Designing a minibinder against a Roadblock/LC7 domain protein

The target is a Roadblock/LC7 domain-containing protein from a Myxococcales bacterium, possibly just one domain of it: MSLDSTLAEFMSAGSGILGVALMDGDGIPIAETTQPEAGALLPEGEMSTLAVEFERVLGEADKAADAVVGGPLRETQIFMARFSLFFTRVADGLTLVVALEPNGNLGKARYLIRRKILDIREEIEVPQQLIAD

The starting binder has 83 residues: SSLTAQVNLSGKSDSEQKEVLDKAVVKLTEYVSDDDVVHSALVQVMDIAEDLGEPAVLIADSNNNIQVKPASDYDGDDPIVIN

The site is mostly helical, running from target G107 to E122, with R74 and N105 in loops. It is rich in positive charge (R74, K108, R110, R114, R115, R121) but also offers Y111 and L118 for packing, and the acidic D119 and E122. The binder meets it with two helices: helix 1 lies mainly against R115 to E122, and helix 2 against K108 to R114 and R74.

All structures and outcomes here are predictions from models, untested by experiment. Each trial edits the best design so far, called the parent, and is compared with it. Edited positions always belong to the binder.

What happens with H to W at position 39, where the histidine in helix 2 packs against target Y111? The edit is predicted to be neutral, and the parent stays. Tryptophan reaches target K108 as well as Y111, but binder D36 stops packing on K108, so one contact may simply replace another.

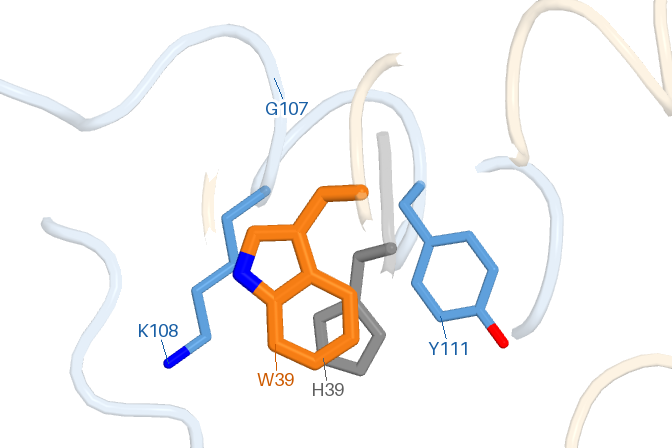
H to W at position 39 near target G107, K108 and Y111, with the old side chain gray, the new one orange and target residues blue. Throughout, dashed lines are the polar contacts of just the one model drawn; the text follows the consensus of the predictions, so the two can differ.

How does D to G at position 51 fare, given that this helix 2 aspartate forms a salt bridge with target R74? It ranks better and becomes the parent. Glycine makes no steady target contact, and binder D36 loses its packing on K108. These losses do not explain the gain, though they suggest that this salt bridge is dispensable.

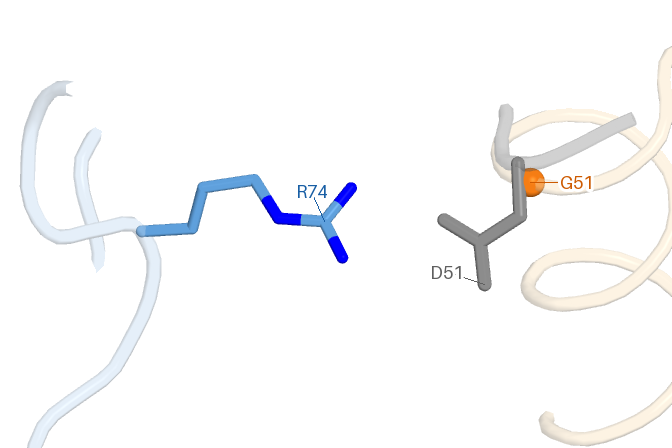
D to G at position 51, beside target R74.

Next door, binder E50 now pairs with both target R74 and R114. What does E to D at position 50 do? The ranking hardly moves, and the edit is not kept. Aspartate holds both salt bridges and adds packing and a backbone hydrogen bond with R74, while binder D14 picks up target Q128. Either acid seems able to serve these arginines.

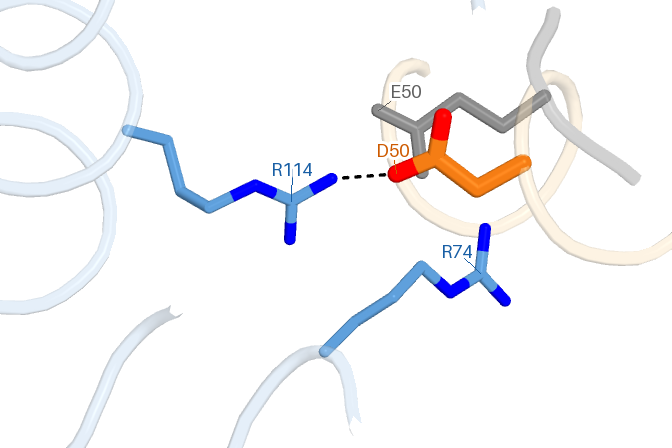
E to D at position 50, with target R74 and R114.

What about H to R at position 39, again replacing the histidine that rests on target Y111? This is predicted to be neutral, leaving the parent unchanged. Arginine also packs on Y111, so the contact appears to tolerate quite different side chains.

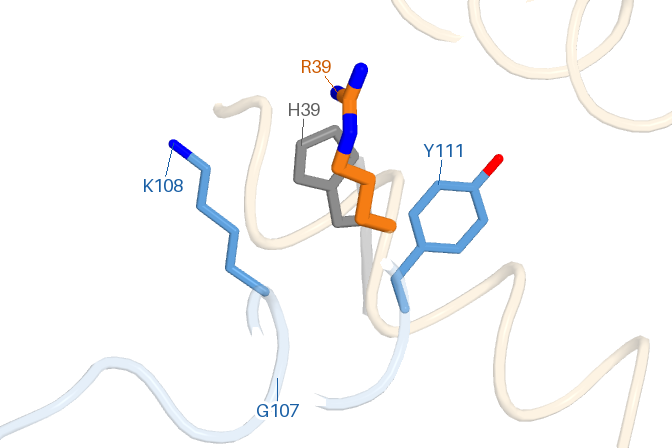
H to R at position 39, near target G107, K108 and Y111.

How does the binder respond to K to W at position 18 together with D to S at position 36? K18, in helix 1, packs on target R115 and L118 and forms salt bridges with D119 and E122; D36 hydrogen-bonds to target N105. The pair ranks far worse and is discarded. Serine keeps the hydrogen bond, whereas tryptophan packs on R115, L118 and D119 but forms neither salt bridge. The lost charge at 18 is the likelier cause, although this trial cannot separate the edits.

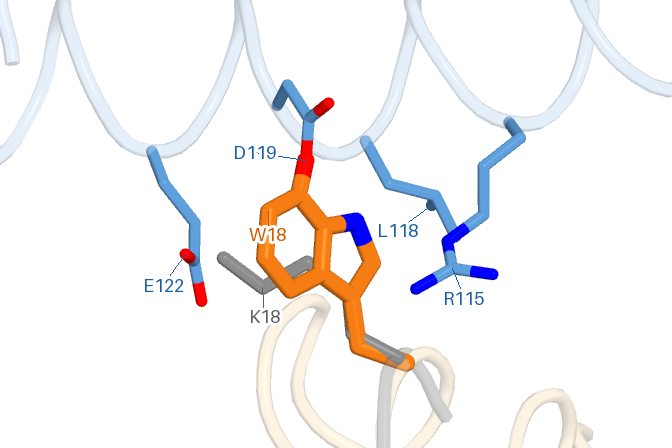
K to W at position 18, with target R115, L118, D119 and E122.

Binder D35, in helix 2, makes a salt bridge with target K108. What follows from D to N at position 35? The predicted effect is neutral, and the parent stands. Asparagine has no steady contact with the target, which suggests that the bridge contributes little.

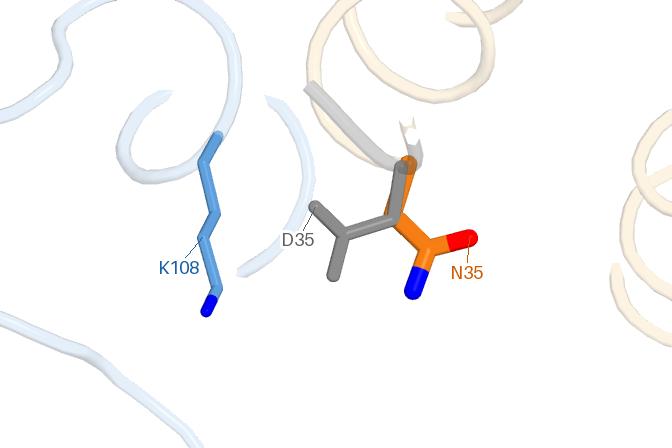
D to N at position 35, beside target K108.

What comes of L to F at position 21, where the helix 1 leucine only grazes target Y111, R115 and L118? The edit is predicted to weaken binding and is dropped. Phenylalanine packs on Y111 and R115, but binder M46 loses its contact with Y111. The larger ring may disturb packing that already fits.

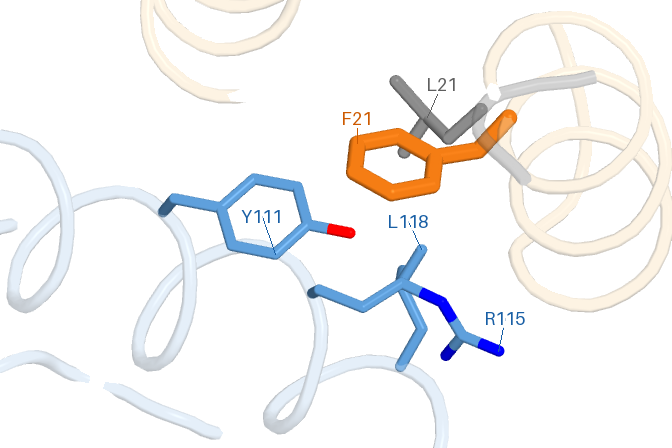
L to F at position 21, among target Y111, R115 and L118.

Binder Q17, also in helix 1, just brushes target L118. How does Q to S at position 17 rank? It comes out level with the parent, which is retained. Serine has equally little contact with L118, so this position probably contributes little to the interface.

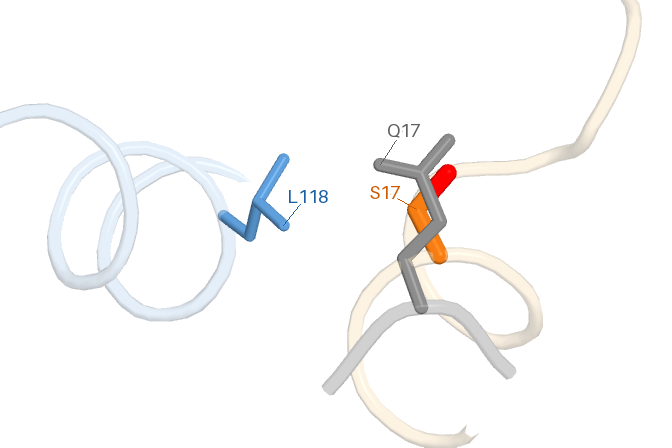
Q to S at position 17, near target L118.

What is the effect of K to R at position 18, where lysine lies on target R115 and L118 and pairs with D119 and E122? The edit is predicted to be neutral and is not adopted. Arginine preserves the packing and both salt bridges, despite sitting close to the like charge of R115. Either long, positive side chain appears to suit this acidic patch.

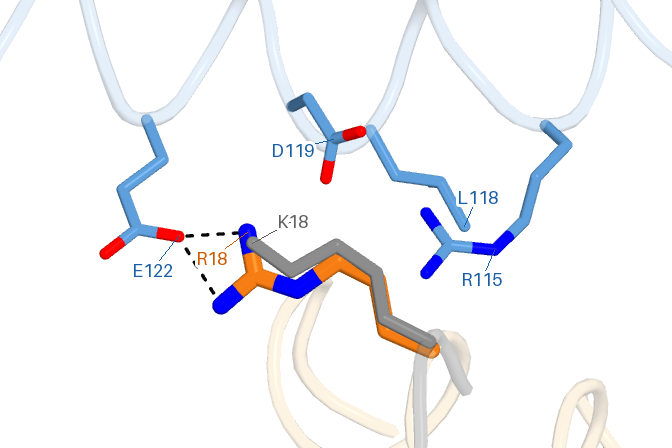
K to R at position 18, with target R115, L118, D119 and E122.

Binder V43, in helix 2, packs against target R110 and Y111. What does V to D at position 43 bring? It is predicted to strengthen binding, and this design becomes the parent. Aspartate keeps both packing contacts, adds salt bridges with R110 and R114, and makes a backbone hydrogen bond with R114. Elsewhere, binder L21 settles on Y111 and D36 pairs with K108. The likely reason is that a carboxylate complements two arginines whose charge valine could not offset.

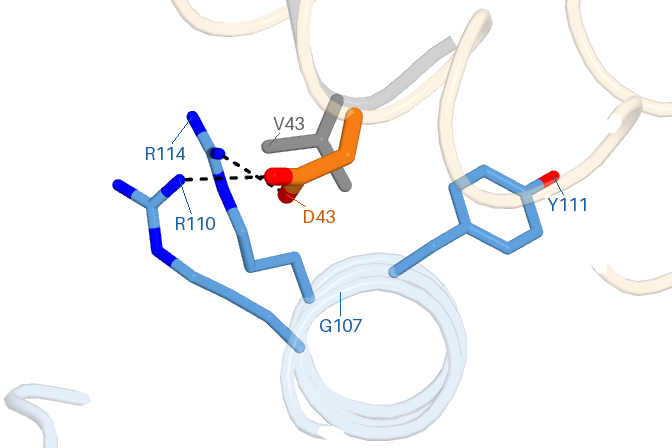
V to D at position 43, with target G107, R110, Y111 and R114.

What if D to E at position 35 is combined with D to I at position 47? In this parent D35 has no steady target contact, while D47, in helix 2, bridges to target R110 and R114. The combination is predicted to be strongly deleterious and is set aside. E35 likewise makes no steady contact. Isoleucine only skims R74, R110 and R114, and binder D43 loses its backbone hydrogen bond with R114. Removing an acid from the arginine cluster is the probable cause, though neither edit is tested alone.

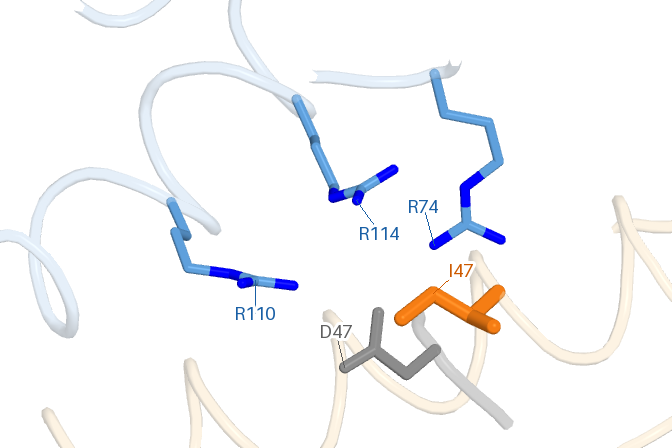
D to I at position 47, near target R74, R110 and R114.

How do L to P at position 42 and E to F at position 50 fare together? L42, in helix 2, packs on target Y111, and E50 forms salt bridges with R74 and R114. The variant ranks far worse and is rejected. It has no reliable modelled placement on the target, so new contacts cannot be read. Proline tends to break helices and phenylalanine cannot form salt bridges; either could be responsible.

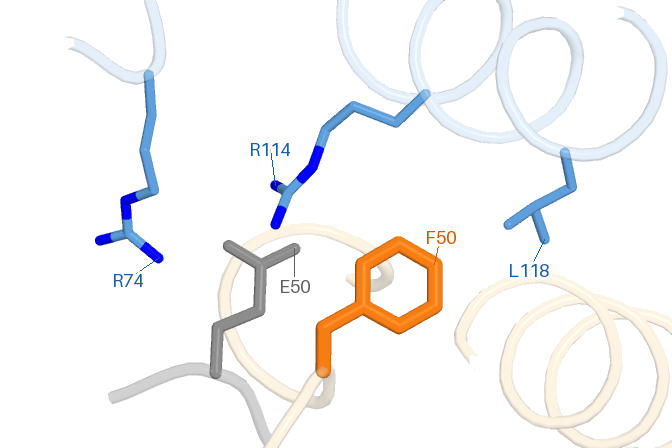
E to F at position 50, overlaid on the parent's pose, with target R74, R114 and L118.

And L to Y at position 42 alone, replacing the leucine that lies against target Y111? This is predicted to weaken binding greatly, so the parent stays. The binding arrangement is again uncertain. A bulky ring with a polar tip may not fit the space that leucine fills.

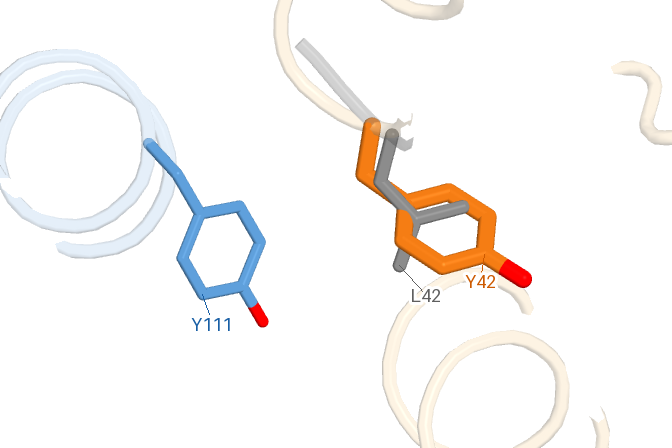
L to Y at position 42, beside target Y111.

What does I offer in K to I at position 18? The parent's lysine packs on target R115 and L118, near the positive charge of R115, and pairs with D119 and E122. The edit ranks far worse and is dropped, with no dependable structure for the complex. Since arginine is tolerated here while both uncharged replacements appear in much poorer designs, the positive charge probably matters.

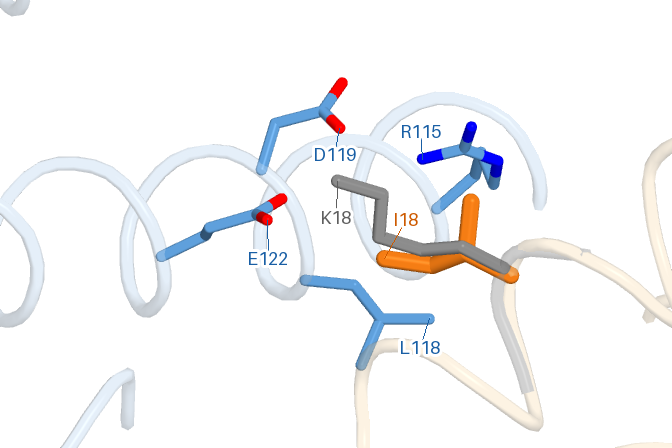
K to I at position 18, overlaid on the parent's pose, with target R115, L118, D119 and E122.

How does L to E at position 42 rank, with an acid in place of the leucine on target Y111? It falls far below the parent and is not kept. The modelled binder finds no convincing position on the target. Together with the tyrosine and proline variants, this suggests that the spot needs a helix-friendly, nonpolar side chain of about leucine's size, however positive the surrounding surface.

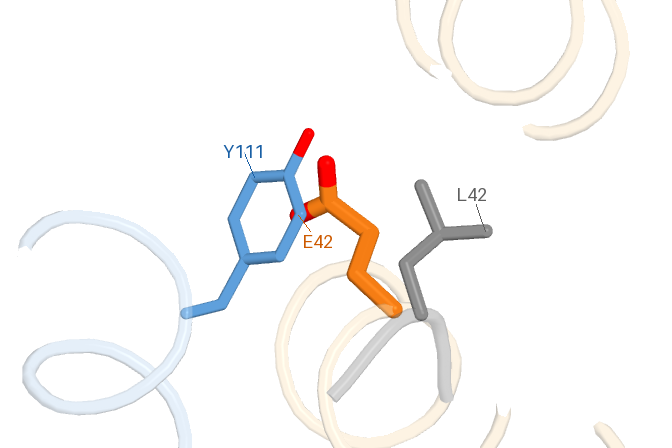
L to E at position 42, beside target Y111.

What results from D to E at position 36 with H to Y at position 39? In the parent, D36 packs on and forms a salt bridge with target K108, and H39 touches K108 and Y111. The pair is predicted to be beneficial and is carried forward. E36 packs on N105 and K108 without the salt bridge, Y39 reaches L112 as well as K108 and Y111, and binder S40 now rests on target G107. Broader packing at this end of helix 2 may explain the gain. Neither edit can take sole credit, and size alone at 39 seems insufficient, since tryptophan is neutral in an earlier parent.

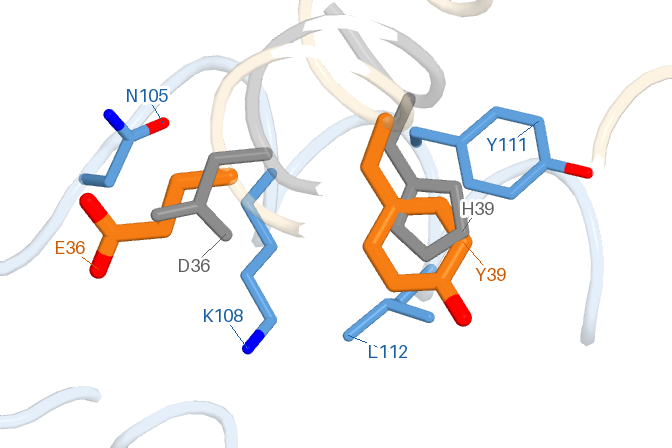
H to Y at position 39 and D to E at position 36, with target N105, K108, Y111 and L112.

This design is the best overall, ranking far better than the start, with a confidently predicted interface. It carries D to E at position 36, H to Y at position 39, V to D at position 43 and D to G at position 51: SSLTAQVNLSGKSDSEQKEVLDKAVVKLTEYVSDDEVVYSALDQVMDIAEGLGEPAVLIADSNNNIQVKPASDYDGDDPIVIN

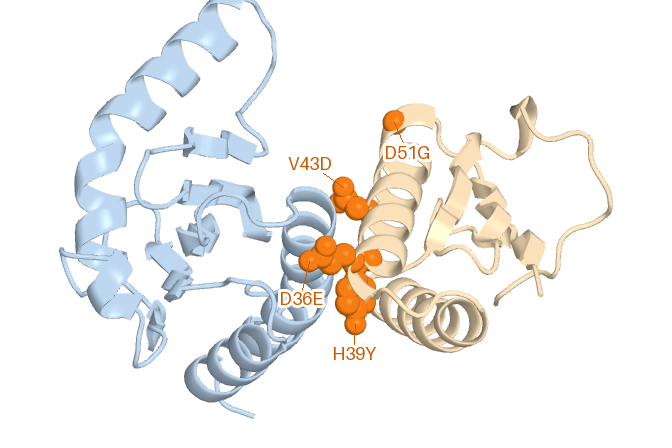
The whole final complex, with the target pale blue, the binder pale orange and the side chains that differ from the start as orange spheres.

The predictions favor a binder that matches this target's charges locally around a snug contact with Y111. On helix 2, they favor aspartates at 43 and 47 facing target R110 and R114, and either acid at 50. Leucine at 42 packs on target Y111, supported by binder L21 and M46, while E36 and Y39 together cover target N105, K108 and L112. On helix 1, position 18 calls for lysine or arginine to meet target D119 and E122. Binder D14 and D22 also pair with target R121 and R115, though neither is varied.

Not every salt bridge appears to count: glycine is preferred to aspartate at 51, and asparagine does as well as aspartate at 35. The predictions argue against an uncharged residue at 18, phenylalanine at 21, and tyrosine or glutamate at 42. Less certainly, because they come from paired edits, they also argue against proline at 42 and nonpolar replacements for the acids at 47 and 50.